Designing a minibinder against an acetyltransferase-like enzyme

The target is a bacterial acetyltransferase-like enzyme of the isoleucine patch superfamily.

Target sequence: MTHSGVPATTKVWQHVVILPDARIGENCNICSHVFIENDVVIGDDVTIKNGCLIYDGVRIGHGAFIGPGVVFTNDRYPRARGYYSEREIVFEPTVIEEGVAIGANSTIICGVTIGKDAMIGAGSVVTRDIPRGTKAFGNPARVVGKAPHIKGA

Starting binder sequence: SDSARMARPLRRYAARLERRGRKKDARLVREFLALMGDPRATEADFKRLLRRVKKSPDKTFRRNMAFYFREYLRRRFGKRS

Backbone model:
């Protein structure tokens, strides 16, 4: 598997699929069985753990940690082609800001912003924006307080 | 180059905005691209453009552009962490 558009400083493990138009930054760690579509932009120093599904419209900022099995949706109202009248799919960008940590097996509904340094608990379903520096979890995810101390000074 | 790789999704975005009739927003993206390609462009030039971006009535446009401004300015003018 070739990943010719990925910087040499970024580690890409076995069984990763990255479509050719994706932009991935320096010093990232992309673990096995991650799938990354074309209209995806990932910053520097990002860790993406095993089995994440990162579809068109996702933006992941510098220093984010994406836990294993995290799924980013990109269509709020998906339907099988041909069953209903066809409609134009409207992408709603999903933005994961700098320093965010997302716990394992979380689902991020398209169109949300998870603010800088926020922490999402494992198994969460994020359906609305999460303010910077907060911790949220649950289905639907709710803010429960400040995120634990993530950055040292 | 990394600038070229970041420019590509921005060019696609500008084209999408144009197709959807968002000509003012598309122009702002093209101005960002022009500043990226100008070695003499200063951080102040980008911040002036960002103020115009923030006036767009399209929330999705503002959020997507804020991502690009933050990531690009950090890399070009910021301190590495």
């Amino acid at each position: 598997m070739t990943h010719s558009g990925v910087p040499a400083t970024t580690k890409v493990w076995q069984h990763v699929v990255i479509l050719p138009d994706a932009r991935i930054g320096e010093n990232c760690n992309i673990c096995s069985h991650v799938f990354i579509e074309n209209d995806v932009v990932i910053g520097d120093d990002v860790t993406i753990k095993n089995g994440c599904l990162i579809y068109d419209g996702v933006r992941i900022g510098h220093g984010a940690f994406i836990g294993p099995g995290v799924v980013f949706t990109n269509d709020r109202y998906p339907r099988a082609r041909g069953y209903y009248s066809e409609r134009e799919i409207v992408f709603e960008p999903t933005v994961i800001e700098e320093g965010v940590a997302i716990g394992a097996n979380s689902t991020i509904i398209c169109g949300v912003t998870i603010g800088k340094d926020a922490m999402i608990g494992a198994g969460s379903v994020v359906t609305r924006d999460i303010p910077r520096g907060t911790k949220a979890f649950g289905n639907p995810a709710r803010v429960v307080g400040k995120a634990p101390h993530i950055k040292g000074a | 180059s990394d600038s070229a790789r970041m420019a590509r999704p921005l060019r696609r975005y500008a084209a999408r905005l144009e197709r959807r009739g968002r000509k003012k927003d598309a122009r702002l993206v093209r101005e960002f691209l022009a500043l990226m390609g100008d070695p003499r462009a200063t951080e102040a030039d980008f911040k002036r453009l960002l103020r115009r971006v923030k006036k767009s009535p399209d929330k999705t446009f503002r959020r997507n552009m804020a991502f690009y401004f933050r990531e690009y300015l950090r890399r070009r003018f910021g301190k590495r962490s």

Every structure and binding outcome discussed here is a computed prediction, not a measurement.

We begin with three binder arginines: Arg12 in helix 1 forms a salt bridge with target Asp21, while in helix 4 Arg74 hydrogen-bonds to target His62 and Arg75 pairs with target Asp44. If R12K, R74G and R75Q go in together, is the complex more or less stable?

Far less stable, by prediction, and the binder can no longer be placed reliably. Lost charge pairing or a helix loosened by glycine could be responsible, but we cannot separate the changes. The starting design remains our template, the best design so far, on which each step builds.

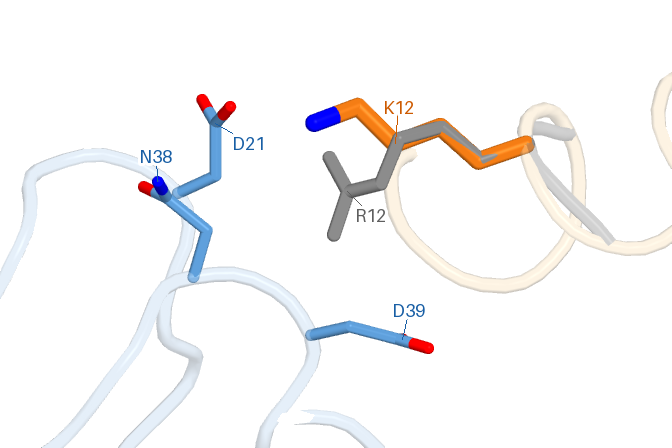
R12K on the template's pose near target Asp21 and Asp39, with the old side chain gray, the new one orange and target residues blue. Each close-up shows one of several predicted models, with close polar atoms joined by dashes; the text counts only contacts that most of the models share.

Binder Asp2, in helix 1, makes a salt bridge with target Arg23. Can you tell me whether D2Q improves affinity?

No, predicted affinity drops, so we keep the aspartate. Gln2 finds no lasting partner, and although binder Pro9 now touches target Arg23, binder Arg8 also brings a like charge near it. Losing an acid beside that target arginine is the likely cost.

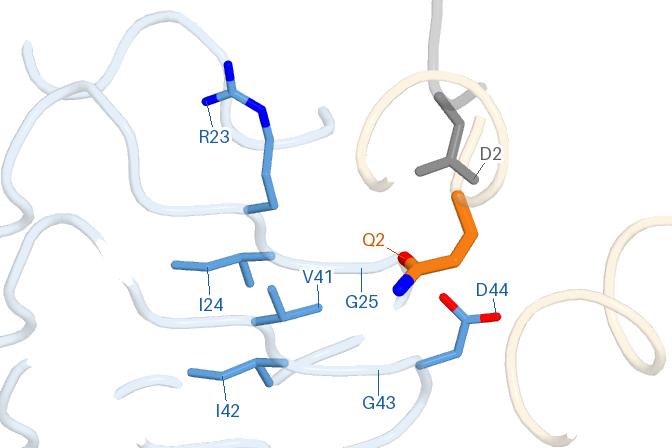
D2Q with target Arg23, Ile24 and Asp44.

In helix 4, binder Arg63 pairs with target Asp129. Is R63Y a neutral change as far as binding goes?

No, it is predicted to be highly detrimental, leaving no dependable binding arrangement, and we discard it. Tyrosine cannot make the salt bridge, and its rigid ring may fit poorly where a flexible, positive side chain sat.

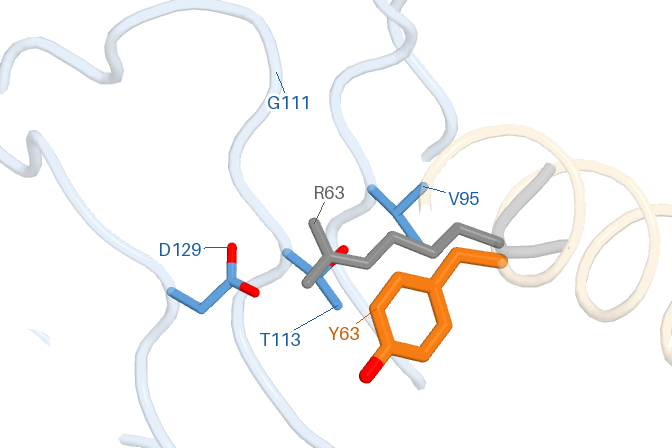
R63Y with target Gly111, Thr113 and Asp129.

Binder Arg5 lies against target Pro7 and Arg23 and bonds to the backbone of Ile24. Binder Asn64 hydrogen-bonds to target Arg59, and binder Phe67 rests on target Val41, Arg59, Ile60 and Val95. Would R5I, N64Y and F67L together compromise the binder's hold?

Yes, severely, in a prediction that yields no trustworthy complex. Both hydrogen bonds and nonpolar packing are at risk, and this step alone cannot say which matters. The template stands.

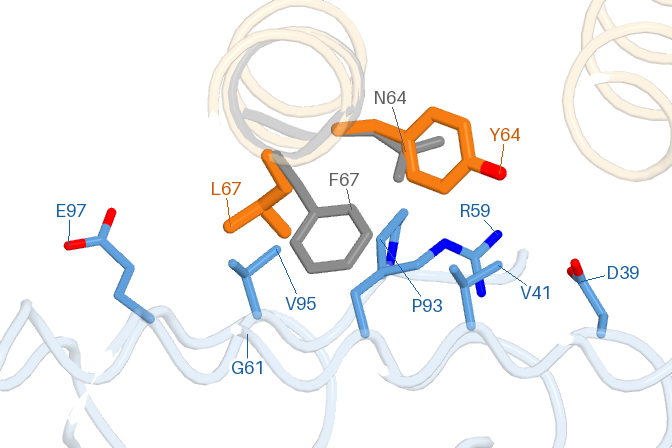
F67L and N64Y on the template's pose, near target Val41, Arg59 and Pro93.

Now take F67L alone, replacing the helix 4 ring that covers target Val41 and its neighbours. How does it alter the interaction?

The modelled interaction is greatly diminished, with no clear placement for the binder, so Phe67 stays. This change by itself is enough for a loss like the previous one. Leucine is hydrophobic too, which suggests that the patch needs the size or flat face of the ring.

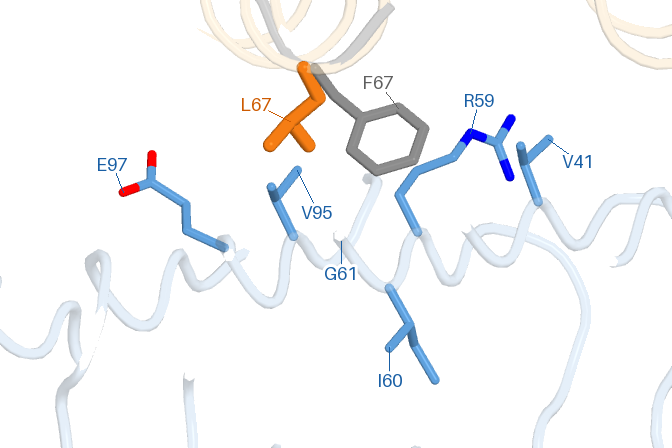
F67L on the template's pose, near target Val41, Arg59, Ile60 and Val95.

Next door, binder Tyr68 touches target Val41 and hydrogen-bonds to target Arg59. Does Y68E raise, lower or preserve binding?

It raises predicted binding, and this variant becomes the template. Glu68 forms a salt bridge with target Arg23, and the binder shifts. Binder Asp2 gives up its own bridge to that arginine, binder Pro9 moves from target Val41 to Arg23, and binder Arg63 reaches target Pro93. The gain may come from pairing with the arginine from helix 4, from the new seating, or both.

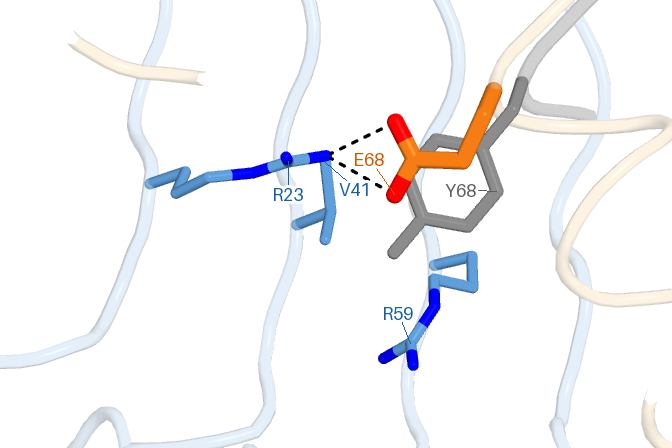
Y68E with target Arg23, Val41 and Arg59.

In this template, binder Phe67 covers target Val41, Arg59, Ile60 and Gly61. If F67N goes in, is the complex more or less stable?

Much less stable, says the prediction, which offers no convincing fit. Asparagine is small and polar, so it probably leaves the patch unfilled while placing an amide away from water. We keep the ring.

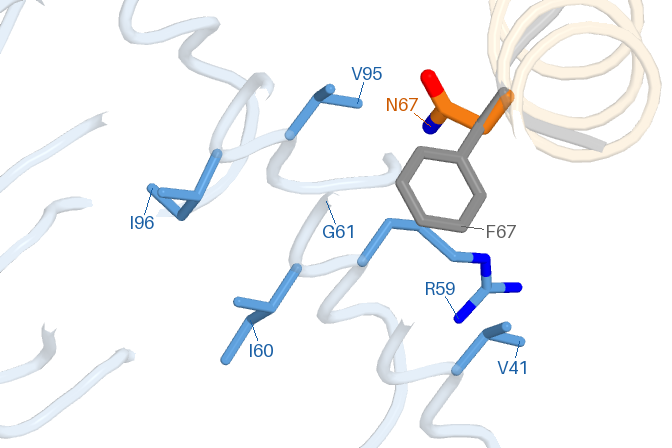
F67N on the template's pose, near target Val41, Arg59, Ile60 and Gly61.

With the binder reseated and its Phe67 on that same patch, can you say whether F67L now improves affinity?

No, computed affinity again falls steeply, and the binder's position is uncertain. The template is unchanged. Leucine falls short in both settings, strengthening the inference that shape matters here as well as hydrophobicity.

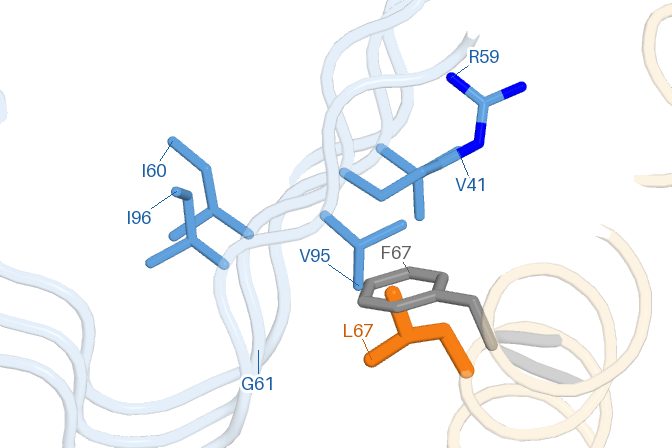
F67L with target Val41, Arg59, Ile60 and Gly61.

Binder Pro9 touches target Arg23, binder Glu68 pairs with it, and binder Arg74 bridges to target Asp44 while leaning on His62. Is the combination of P9A, E68I and R74Y neutral for binding?

No, it is expected to be very detrimental, and we set it aside. There is no reliable structure to inspect. Removing the charges behind those salt bridges is a plausible cause, though no single change can be blamed.

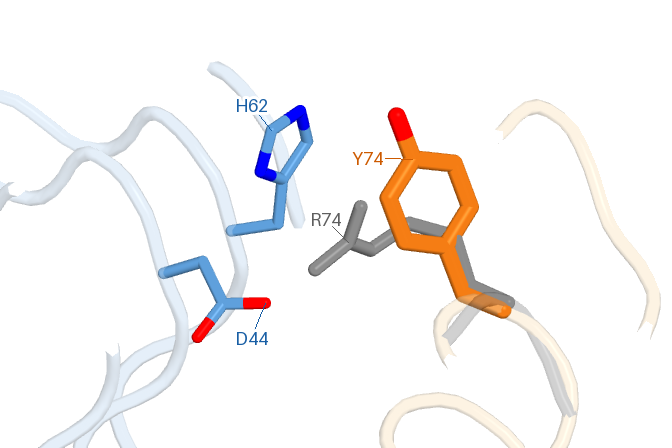
R74Y on the template's pose, beside target Asp44 and His62.

Binder Arg63 now hydrogen-bonds to target Thr113 and to the target backbone at Pro93, Gly111 and Val112. Binder Glu68 and Arg70 pair with target Arg23 and Glu97, respectively. Are R63Y, E68D and R70K likely to compromise the hold?

Yes, the predicted hold is far weaker, with no well-defined complex, and the template stays. R63Y was damaging alone in the starting design, making it a natural suspect. The other two changes keep their charges but shorten their reach, and may contribute.

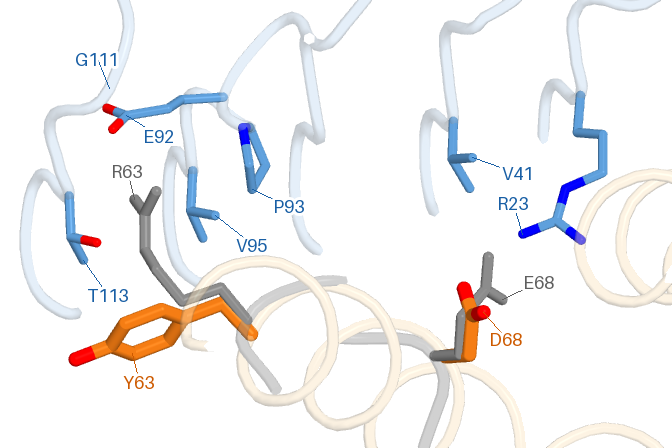
R63Y and E68D on the template's pose, near target Arg23, Pro93 and Gly111.

Binder Arg12 pairs with target Asp21, binder Phe67 fills its patch, and binder Glu71 lies on target Gly61 while bonding to the backbone of His62. What do R12Y, F67Y and E71L do to the interaction?

They diminish it sharply in the prediction, which cannot settle where the binder sits, so none is kept. The lost polar contacts could explain this, as could a hydroxyl crowded into the ring's site. We cannot judge Tyr67 separately.

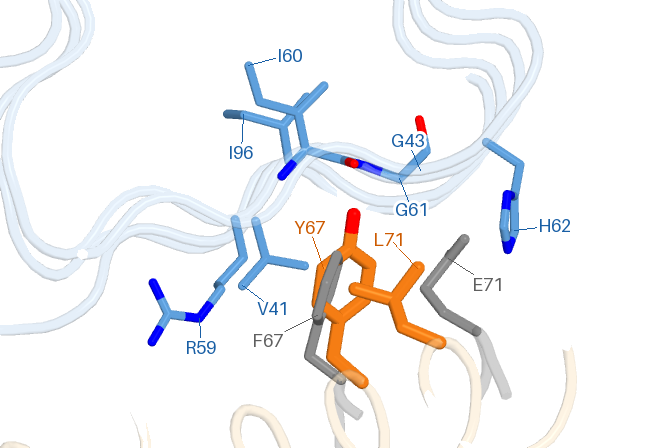
F67Y and E71L with target Val41, Gly61 and His62.

Return to binder Arg63, with its hydrogen bonds to target Pro93, Gly111, Val112 and Thr113. Does R63K raise, lower or preserve binding?

It raises modelled binding, and Lys63 joins the template. Lysine still lies against target Pro93 and bonds to the backbone there and at Gly111, but the bonds to Val112 and Thr113 are gone, so these contacts do not readily explain the gain. Set beside tyrosine, it suggests that a flexible, positive hydrogen-bond donor suits these backbone carbonyls.

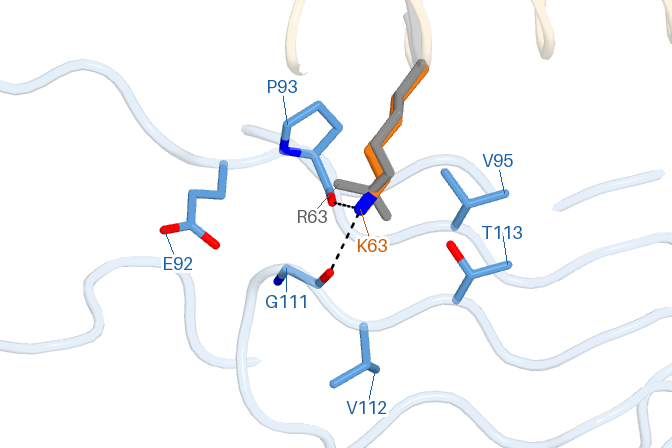
R63K with target Glu92, Pro93, Gly111 and Thr113.

Binder Asp2 now sits near a like charge, target Glu26. If D2Q goes into this template, is the complex more or less stable?

About equally stable, by prediction, and the change is not carried forward. Gln2 hydrogen-bonds to target Glu26 and binder Arg5 settles against target Pro7, without a clear benefit. The same change was costly earlier, probably because Asp2 then had a salt bridge to lose.

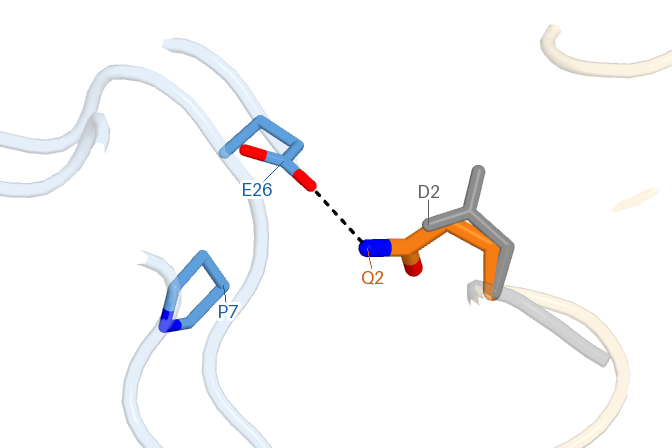
D2Q with target Pro7 and Glu26.

So binder Asp2 still faces target Glu26, while binder Pro9 touches target Arg23 and binder Thr60 touches target Pro93. Could you tell me whether D2N, P9F and T60A improve affinity?

Yes, predicted affinity improves, and all three enter the template. Asn2 hydrogen-bonds to target Glu26, Phe9 spans target Arg23 and Val41, and Ala60 keeps the contact with target Pro93. Binder Arg5, Met6 and Arg12 also gain packing against the target. Relief of repulsion, a broader nonpolar contact and residues better suited to helices may all help, but the credit belongs to the set.

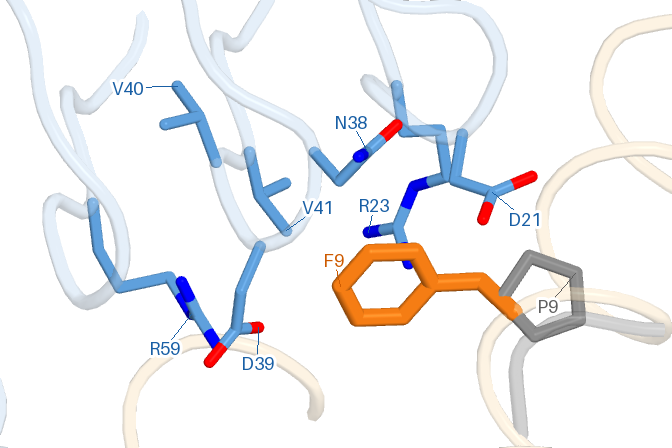
P9F with target Arg23, Val41 and Arg59.

Binder Glu71 rests on target Gly61 and accepts a hydrogen bond from the backbone of His62. Is E71Q neutral as far as binding goes?

Yes, it is computed to be about neutral, and the template keeps Glu71. Gln71 only grazes target Arg23, Val41 and Gly43. Since the original contacts disappear at little cost, they probably contribute little on balance.

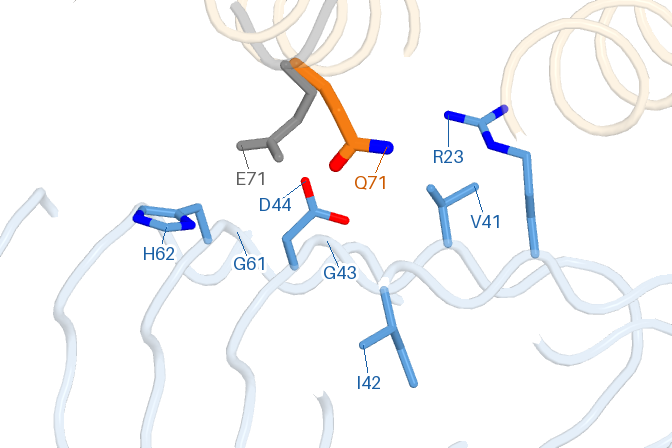
E71Q with target Arg23, Val41, Gly43 and His62.

The binder's own Lys23, in helix 2, makes no persistent contact with the target. Would K23L compromise the hold?

Unlikely; the predicted hold stays about the same. Leucine does not engage the target either, as we might expect away from the interface, and the template retains lysine.

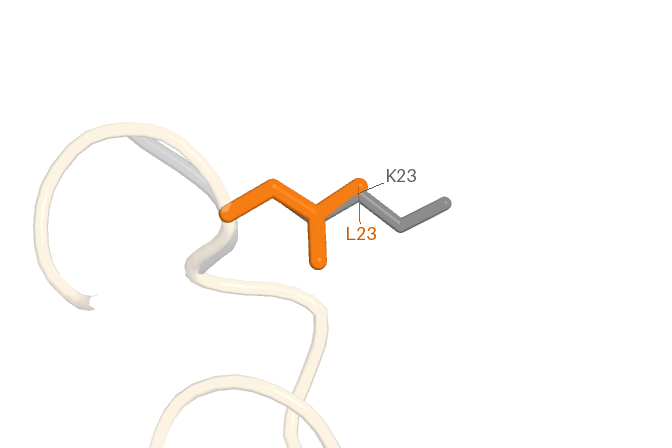
K23L, with no target residue near enough to draw.

Binder Arg74 forms a salt bridge with target Asp44, and both hydrogen-bonds to and lies against target His62. How does R74K alter the interaction?

The predicted interaction is diminished, so Arg74 stays. Lys74 merely brushes target His62. Helix 1 contacts also rearrange: binder Asn2 and Arg5 find new bonds to the target backbone, but binder Phe9 leaves target Arg23 and Val41. Arginine's broad guanidinium group can probably serve the acid and the histidine at once in a way lysine cannot.

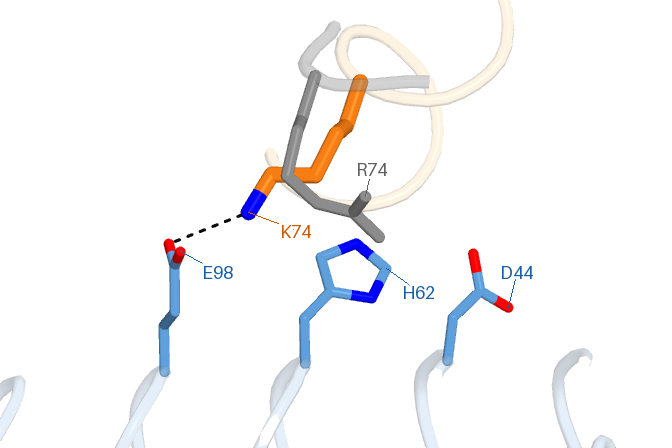
R74K with target Asp44, His62 and Glu98.

Binder Lys59, Glu68 and Arg70 form salt bridges with target Glu92, Arg23 and Glu97, respectively. Do K59S, E68P and R70F raise, lower or preserve binding?

They lower predicted binding greatly, leave no credible docked structure, and are dropped. Each removes a charge pair, and proline may also distort helix 4, but their shares of the loss are unknown.

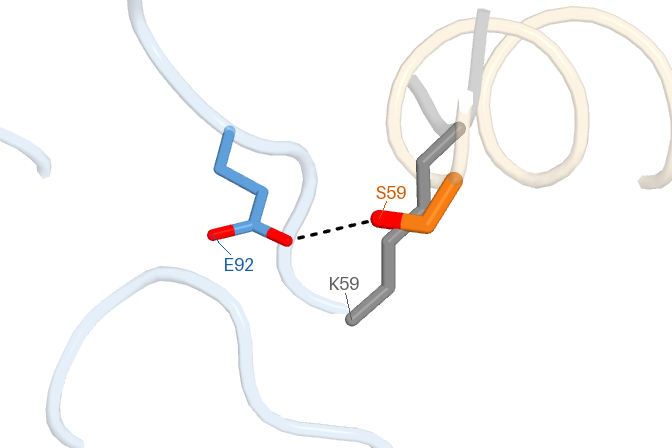
K59S beside target Glu92.

The best design overall carries D2N, P9F, T60A, R63K and Y68E. It is predicted to bind far better than the starting design, with a confidently modelled interface.

Final binder sequence: SNSARMARFLRRYAARLERRGRKKDARLVREFLALMGDPRATEADFKRLLRRVKKSPDKAFRKNMAFEFREYLRRRFGKRS

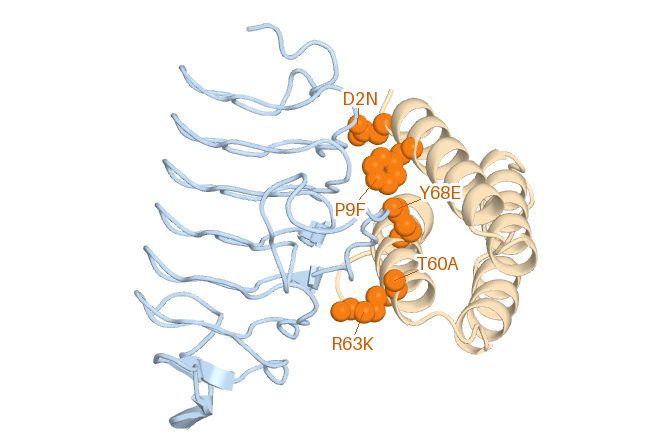
The final complex, with the target pale blue, the binder pale orange and side chains that differ from the start as orange spheres.

What, then, does this target want? The predictions favor a binder that presents helices 1 and 4, with phenylalanine at position 67 covering target Val41, Arg59, Ile60 and Gly61. Around that ring they favor glutamate at 68 for target Arg23, lysine at 63 for target Glu92 and the backbone of Pro93 and Gly111, and arginine at 74 for target Asp44 and His62. Binder Asn2, Phe9 and Ala60 are favored as a group, supplying a neutral polar side chain, an aromatic one and a small one. Binder Arg12, Lys59, Arg70 and Arg75 meet acidic target residues, though their individual worth is untested.

The predictions argue against leucine or asparagine at binder position 67, tyrosine at 63, lysine at 74, and combinations that strip away salt bridges. They tolerate glutamine at 71 and leucine at 23. Matching charge is only a start, since the same swap of arginine for lysine is favored at 63 and disfavored at 74.